Side-chain replacements in a minibinder against ORF165

The target is ORF165 from Trebouxiophyceae, or possibly one domain of it.

Target sequence: MMGTDRSPIHPEWVTGFVDGEGCFSVGLSKNVKLKLGIEVRPSFSVSQGSASKQVMEELAAYFNHGSEQLRVDRYTLKYESRSAEHLRKVICPHFDSYPLRSQKVVDFLILKRVLDMMSKGEHRTGERLKDIVTIVYKMNLDPNSKSRRQHPIEYWLSILDRDAL

Starting binder sequence: MKFKDLSFEEMAEKFGSKYGKLFKKFFGEKYPKLKEKLSESELEFAFKSLSNLDEEDFERAAKVIIEIYLN

Here is the predicted structure of the unmutated complex.
């Protein structure tokens, strides 16, 4: 099973690749069309240089996606899943079965918890959305990416406090 | 035997003495409440995942797990 040729991709290899190149994320954005004004945007992505196109296509296929989920940004290919359904049914079960070996497991646990809360509609109630915002701010940010959260947590909490009534 | 039935001493046998000590250090008094909040599979996954981490990363991950489930 462990060949370097183009045999079927091994699940543990996928986890190893994600330990190195993967990102688990839960974004927050203001959206006045939503009752509580905050959109919760879970995602999973893997980025690598364009010289790895074949590997990225195989990775997308492993997660039941085609090449349409690959985006080119200069010399980087990015596979991204943003569907809560796909994240819950395909992404999370993989890492449940083939656990990460790096500190990225923290971000995975937060993503999985947020997806679970969203599946129960909890992101649509003020108290539970506050809980989501709180745990999302515990995600492990790369020191070189200090500006990824554009706002302090208080920005989001103040929106929720104004909309509580 | 269910994962929730393991003592910290039995966890030390399963994961090694280092991780048994770490589980006891960070979860000790909180463990009964953690068992109430997580399913069997959730608890087993969390502890297996922690056992893959070095000590520095374990501490951070354990604190996040406590925050996610006990707050």
């Amino acid at each position: 099973m462990m060949g370097t040729d183009r045999s079927p991709i091994h699940p543990e290899w996928v986890t190893g690749f994600v330990d190195g190149e993967g990102c688990f994320s839960v974004g927050l954005s203001k959206n006045v069309k939503l009752k509580l004004g905050i959109e919760v945007r879970p995602s999973f992505s893997v980025s690598q240089g364009s010289a790895s196109k074949q590997v990225m296509e195989e990775l997308a296929a492993y997660f039941n996606h085609g090449s349409e989920q690959l985006r080119v940004d200069r010399y980087t290919l990015k596979y991204e899943s943003r569907s809560a359904e796909h994240l819950r049914k395909v992404i999370c079960p993989h890492f449940d079965s083939y656990p990460l070996r790096s500190q990225k497991v923290v971000d995975f646990l937060i993503l999985k918890r947020v997806l679970d809360m969203m599946s129960k509609g909890e992101h649509r109630t003020g108290e539970r959305l506050k809980d989501i915002v709180t745990i999302v701010y515990k995600m492990n940010l790369d020191p070189n990416s200090k500006s990824r959260r554009q706002h302090p947590i208080e920005y989001w909490l103040s929106i929720l406090d104004r909309d509580a009534l | 035997m269910k994962f929730k039935d393991l003592s910290f001493e039995e966890m030390a046998e399963k994961f090694g003495s280092k991780y048994g000590k770490l589980f006891k250090k960070f979860f000790g008094e909180k463990y009964p409440k953690l068992k109430e909040k997580l399913s069997e599979s959730e608890l087993e996954f969390a502890f297996k995942s922690l056992s893959n981490l070095d000590e520095e990363d374990f501490e951070r991950a354990a604190k996040v797990i406590i925050e996610i489930y006990l707050n």

All structures and binding changes described here come from computational predictions of each variant's interface, and none has been measured.

The first step assesses two binder replacements, Ser49 to Glu and Glu67 to Gln; the variant is predicted to fall far below the starting design, our baseline. Ser49, in helix 4, rests against the target's Val105, and Glu67, in helix 5, against its Lys138. The variant has no reliable docked position, so its contacts cannot be read. Putting a charge against valine and removing one beside lysine could each be costly.

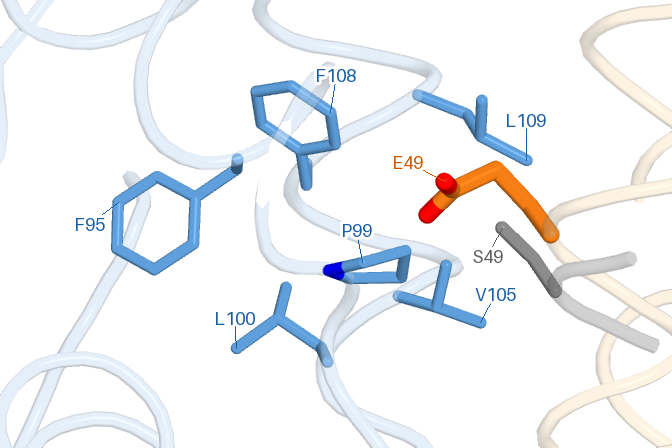
Binder Ser49 to Glu near target Pro99, Val105 and Leu109, with the old side chain gray, the new one orange and target residues blue. Here and below, any dashes link polar atoms that lie close in one sampled model; some don't hold up in repeat predictions, and the text doesn't count them.

After binder Ile65 to Gln, predicted affinity is much lower. Ile65, in helix 5, lies against the target's Leu109, and without it the model cannot place the binder with confidence. The likely reason is that an amide shed of its water needs hydrogen-bond partners, which a leucine side chain cannot supply.

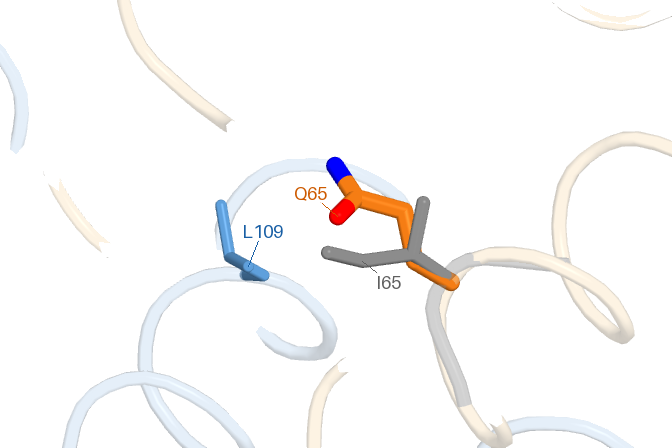
Binder Ile65 to Gln beside target Leu109.

Val64 to Glu, applied to this binder, yields a far looser predicted complex. The valine sits on the target's Val106 and Ile110, and the glutamate variant finds no convincing pose. I read this as the price of pushing a carboxylate into a hydrophobic patch.

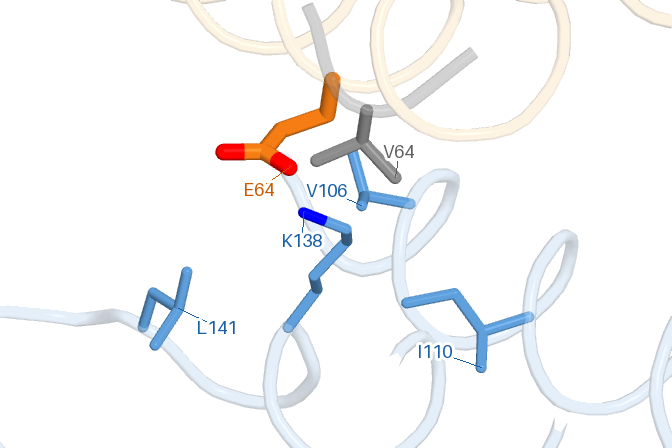
Binder Val64 to Glu with target Val106, Ile110, Lys138 and Leu141.

The next step tests binder Arg60 to Leu with Ile68 to Phe; the computed result is far worse than the baseline. Both lie in helix 5, where Arg60 hydrogen-bonds to the target's Asn140 and Ile68 nestles among its Leu109, Ile110 and Arg113. Leucine cannot make that hydrogen bond, and a rigid ring may not fit where isoleucine does, but with the docking uncertain neither can be singled out.

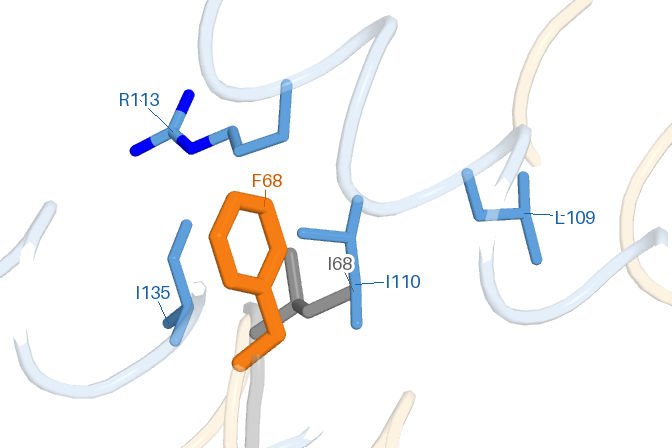
Binder Ile68 to Phe, superimposed on the baseline pose, with target Leu109, Ile110, Arg113 and Ile135.

With Ser49 to Val, Asp57 to Leu, Ala61 to Arg and Glu67 to Gly in the binder, expected affinity drops sharply. In the baseline these positions meet the target's Val105, Gln103, Val106 and Lys138 respectively, Ala61 only lightly. No dependable pose remains. Arginine may crowd the small space alanine occupies, and glycine both gives up the lysine contact and tends to loosen a helix.

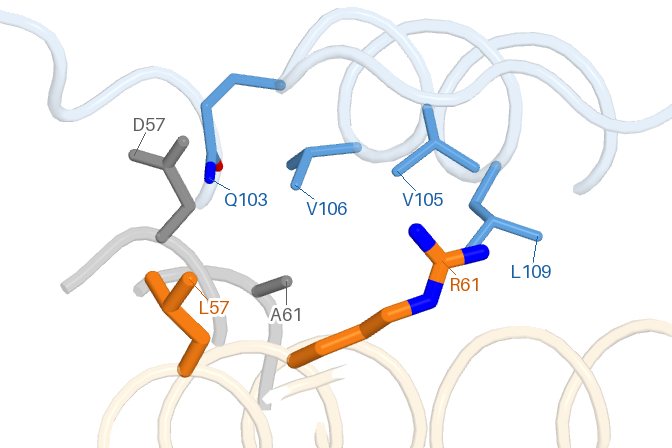
Binder Ala61 to Arg and Asp57 to Leu with target Gln103, Val105, Val106 and Leu109.

Binder Ile68 to Glu together with Tyr69 to Gln gives a much weaker predicted binder. Ile68 covers the target's Leu109, Ile110 and Arg113, while Tyr69 just brushes Arg113. One might expect glutamate to pair with that arginine, but the model settles on no clear arrangement. Losing nonpolar cover over the leucine and isoleucine plausibly outweighs any attraction.

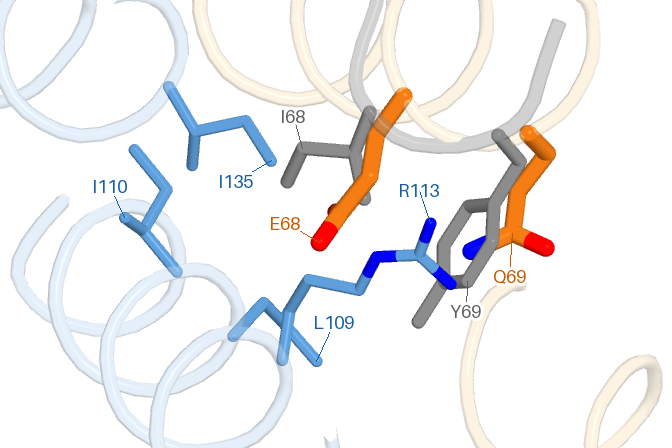
Binder Ile68 to Glu and Tyr69 to Gln with target Leu109, Ile110, Arg113 and Ile135.

Binder Phe45 to Arg is assessed with Asn52 to Ser; the pair is predicted to underperform the baseline badly. Phe45, in helix 4, lies in a largely hydrophobic site formed by the target's Phe95, Asp96, Pro99, Phe108 and Leu109. Asn52, in the same helix, hydrogen-bonds to the target's Leu100 backbone and leans on its Arg101. The variant's placement is unreliable, perhaps because arginine suits the ring's site poorly, serine is too short to reach, or both.

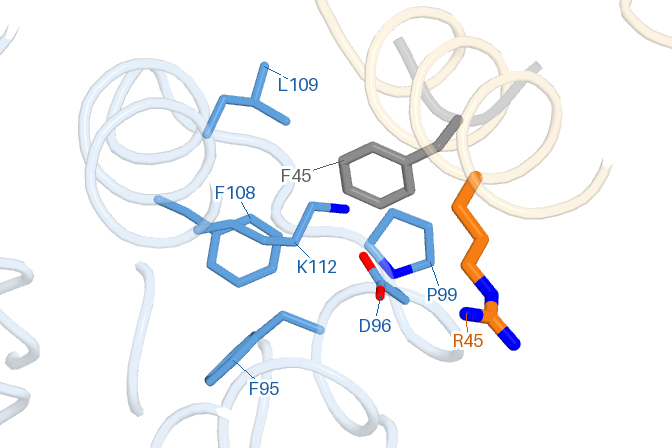
Binder Phe45 to Arg with target Phe95, Asp96, Pro99, Phe108 and Leu109.

After binder Arg60 to Val, modelled affinity is lower. The hydrogen bond to the target's Asn140 disappears, and the valine merely grazes its Gln103. A short, nonpolar side chain has neither the reach nor the donor groups of arginine, which probably accounts for the loss.

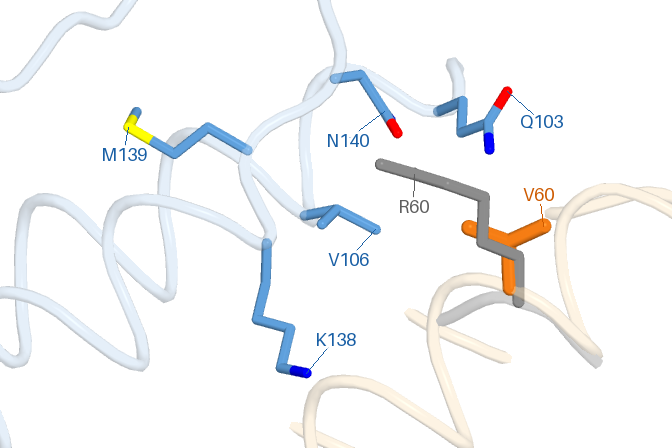
Binder Arg60 to Val with target Gln103, Val106 and Asn140.

Phe45 to Lys and Val64 to Pro, made together in the binder, yield far looser predicted binding. The ring against the target's Phe95 and Phe108 becomes a charged chain, and the valine on its Val106 and Ile110 becomes a residue that interrupts helical hydrogen bonding. Either could explain why no trustworthy complex emerges.

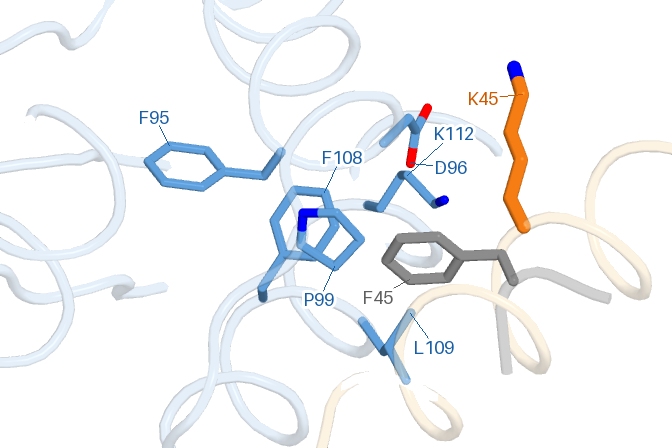
Binder Phe45 to Lys with target Phe95, Asp96, Pro99, Phe108 and Leu109.

The following step assesses binder Glu67 to Lys alone; it is computed to perform far below the baseline. Glu67 lies against the target's Lys138, so the replacement turns a complementary pair of charges into a like pair. The pose becomes uncertain, and repulsion is the natural inference.

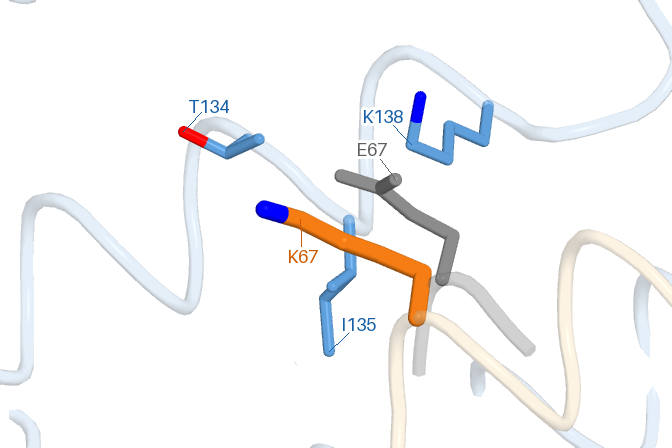
Binder Glu67 to Lys with target Thr134, Ile135 and Lys138.

After binder Lys14 to Met, predicted affinity is higher, and this variant becomes the baseline. Position 14 is in helix 1, and neither residue makes a consistent contact with the target, so the contacts do not explain the gain. An indirect effect on the binder's own fold is possible.

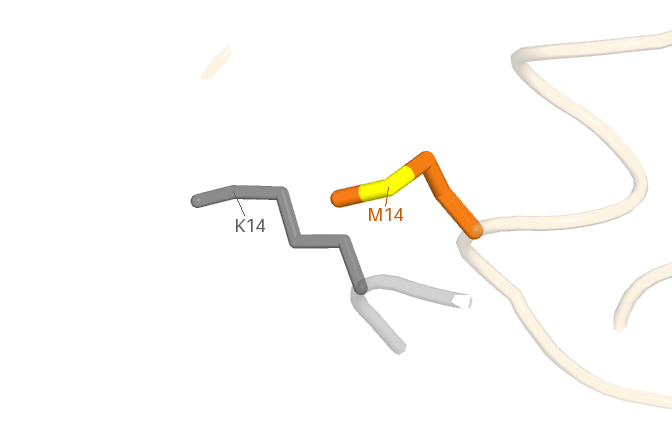
Binder Lys14 to Met, with no target residue close enough to be drawn.

Ser49 to Met, Asn52 to Lys, Asp57 to Asn and Val64 to Met, applied to this binder, yield a tighter predicted complex, and all four are carried forward. In the outgoing baseline, Ser49 only skims the target's Pro99 and Val105; Met49 presses on both and reaches Leu109. Met64 keeps valine's contacts with the target's Val106 and Ile110 and extends to Leu109, Ile135 and Lys138. Asn57 rests on the target's Gln103 as the aspartate did. Lys52 lies on the target's Pro99, though its charge comes close to the like charge of Arg101.

The neighbors adjust too. Binder Leu53 gains contact with the target's Arg101, while binder Phe45 leaves Pro99 and Val105 and binder Ile65 leaves Leu109. Flexible methionines spreading over nonpolar surface offer an attractive explanation, but the step isolates none of its replacements.

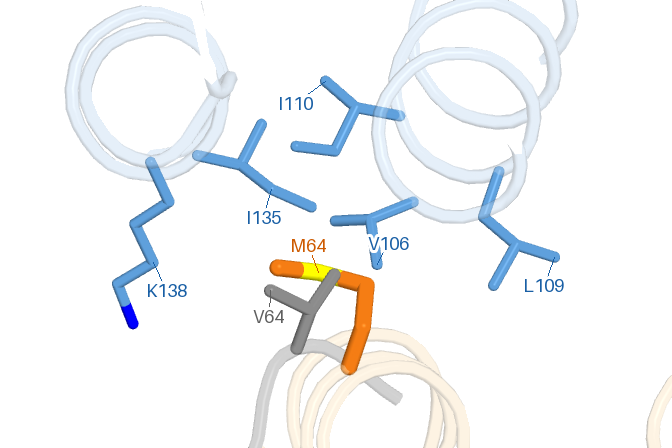
Binder Val64 to Met with target Val106, Leu109, Ile110, Ile135 and Lys138.

Binder Lys48 to Asn, Leu53 to Glu, Asn57 to Ser and Glu67 to Lys are assessed together; the prediction falls far short of the new baseline. Lys48, in helix 4, rests on the target's Pro99, and Leu53, in the loop after it, on Arg101 and Val105. Asn57 meets the target's Gln103, and Glu67 now forms a salt bridge with its Lys138. The variant docks ambiguously. Reversing the charge at 67 was damaging alone and may suffice here, leaving the other replacements hard to judge.

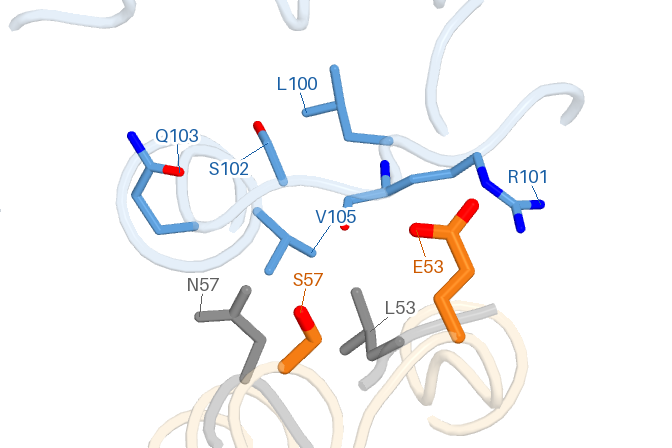
Binder Leu53 to Glu and Asn57 to Ser, superimposed on the baseline pose, with target Arg101, Gln103 and Val105.

After binder Met49 to Val, Leu53 to Trp, Arg60 to Ser and Glu67 to Tyr, expected affinity is much lower. Valine lacks the length with which Met49 spans the target's Pro99, Val105 and Leu109, tryptophan may be too bulky against its Arg101 and Val105, and tyrosine cannot keep the salt bridge to Lys138. Arg60 by now only brushes the target's Gln103 and Val106. Without a credible pose, these remain possibilities.

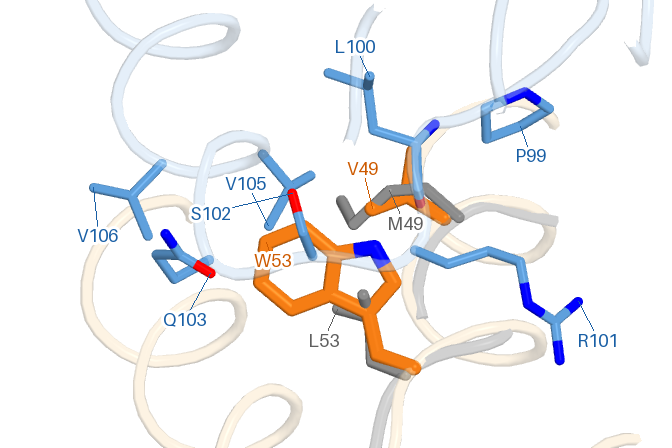
Binder Leu53 to Trp and Met49 to Val, superimposed on the baseline pose, with target Pro99, Arg101 and Val105.

Phe45 to Val, Met49 to Leu, Lys52 to Phe and Glu67 to Lys give a far looser modelled binder, with no settled position on the target. Phenylalanine at 52 would remove the like charge near the target's Arg101, and leucine is a mild substitute for methionine. However, valine withdraws the ring from the target's Asp96, Phe108 and Leu109, and lysine again faces its Lys138, so any benefit could be masked.

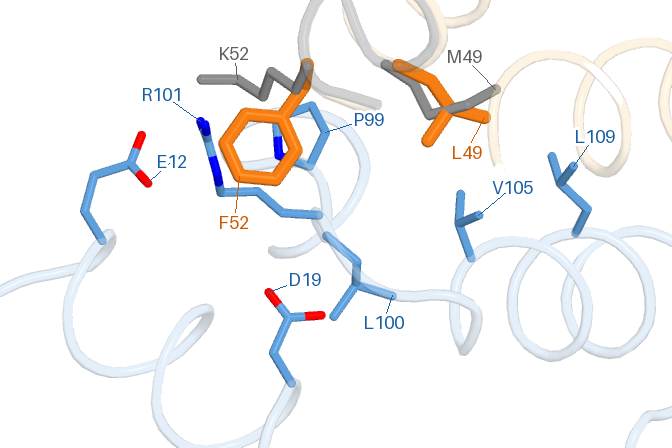
Binder Lys52 to Phe and Met49 to Leu, superimposed on the baseline pose, with target Pro99, Arg101, Val105 and Leu109.

Another step assesses binder Phe45 to Leu, Arg60 to Glu, Ala61 to Leu and Ile68 to Lys; it is predicted to underperform the baseline by a wide margin. Ile68 sits on the target's Leu109, Arg113 and Ile135, where lysine would bring a positive charge to both arginine and nonpolar surface. Ala61 lightly touches the target's Val105, Val106 and Leu109, and may have no room to grow. The ring at 45 is lost and the peripheral charge at 60 reversed as well, and the uncertain docking cannot separate these effects.

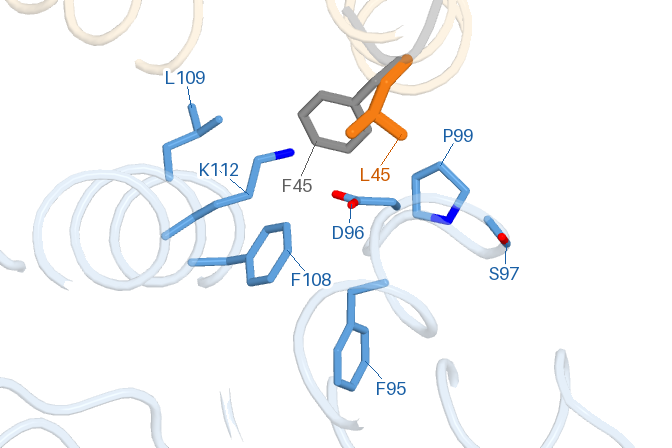
Binder Phe45 to Leu, superimposed on the baseline pose, with target Asp96, Phe108 and Leu109.

With binder Met49 to Tyr, Leu53 to Met, Asn57 to Phe and Ala61 to Val, computed affinity is far lower. All four original residues gather around the target's stretch from Pro99 to Leu109, with Asn57 on Gln103 and the others at Val105. No well-defined complex results. Two new rings and a branched side chain may be more than this closely fitted surface can take.

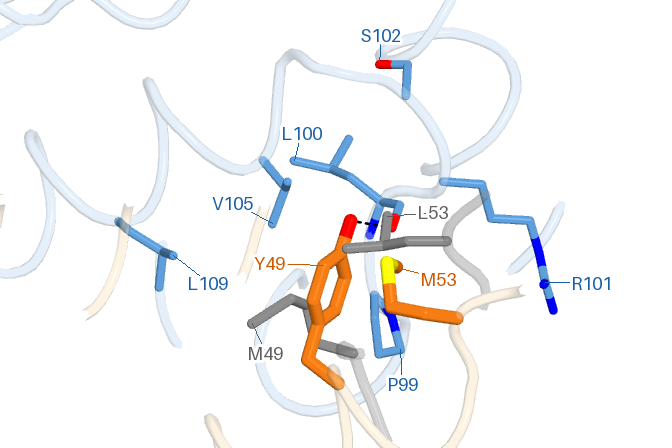
Binder Met49 to Tyr and Leu53 to Met with target Pro99, Arg101, Val105 and Leu109.

Phe45 to Tyr and Ile68 to Leu, applied to this binder, yield tighter predicted binding, and both are kept. Tyr45 stays on the target's Asp96 and Phe108 and trades Leu109 for Pro99. Leu68 retains the target's Leu109, Arg113 and Ile135 and adds Ile110. Around them, binder Lys48 gains a hydrogen bond to the target's Asp96 backbone, binder Ile65 returns to Leu109, and binder Tyr69 settles against Arg113. The two replacements preserve aromatic and aliphatic character respectively and seem to improve the seating of both helices, though neither is tested alone.

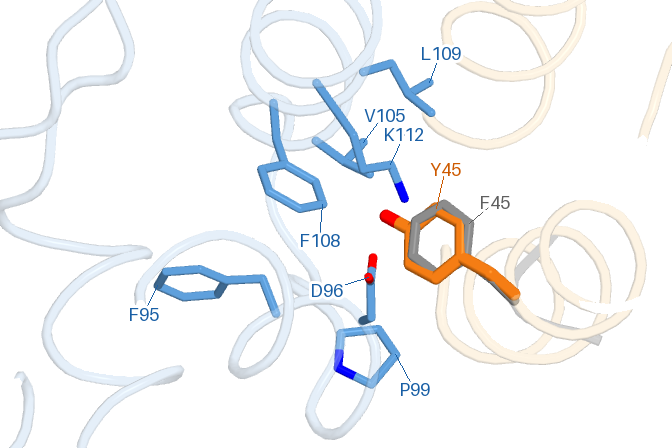
Binder Phe45 to Tyr with target Asp96, Pro99, Phe108 and Leu109.

That variant is the best of the run, with a confidently modelled interface and predicted binding far better than at the start. It carries Met14, Tyr45, Met49, Lys52, Asn57, Met64 and Leu68.

Final binder sequence: MKFKDLSFEEMAEMFGSKYGKLFKKFFGEKYPKLKEKLSESELEYAFKMLSKLDEENFERAAKMIIELYLN

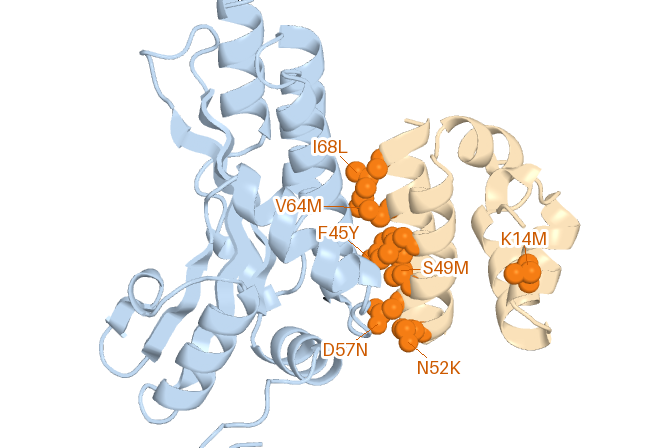
The whole final complex, with the target pale blue, the binder pale orange and side chains that differ from the start as orange spheres.

The predictions favor a binder whose helices 4 and 5 cover the target's nonpolar surface at Pro99, Val105, Val106, Phe108, Leu109, Ile110 and Ile135. On the binder, that means an aromatic ring at 45, flexible methionines at 49 and 64, and aliphatic side chains at 53, 65 and 68, with a small residue at 61. At the margins they favor Glu67 opposite the target's Lys138, Lys48 reaching its Asp96 backbone, Asn57 on its Gln103 and Tyr69 on its Arg113. Arg60 does better than valine in the starting design, although its hydrogen bond does not persist, and Met14 helps for reasons the interface does not show.

The clearest things to avoid, each tested alone, are glutamate at binder position 64, glutamine at 65 and lysine at 67. Charges at 45 or 68, proline in helix 5 and extra bulk at 61 also look unfavorable, but those warnings, like most of the preferences above, rest on predictions for several replacements made at once.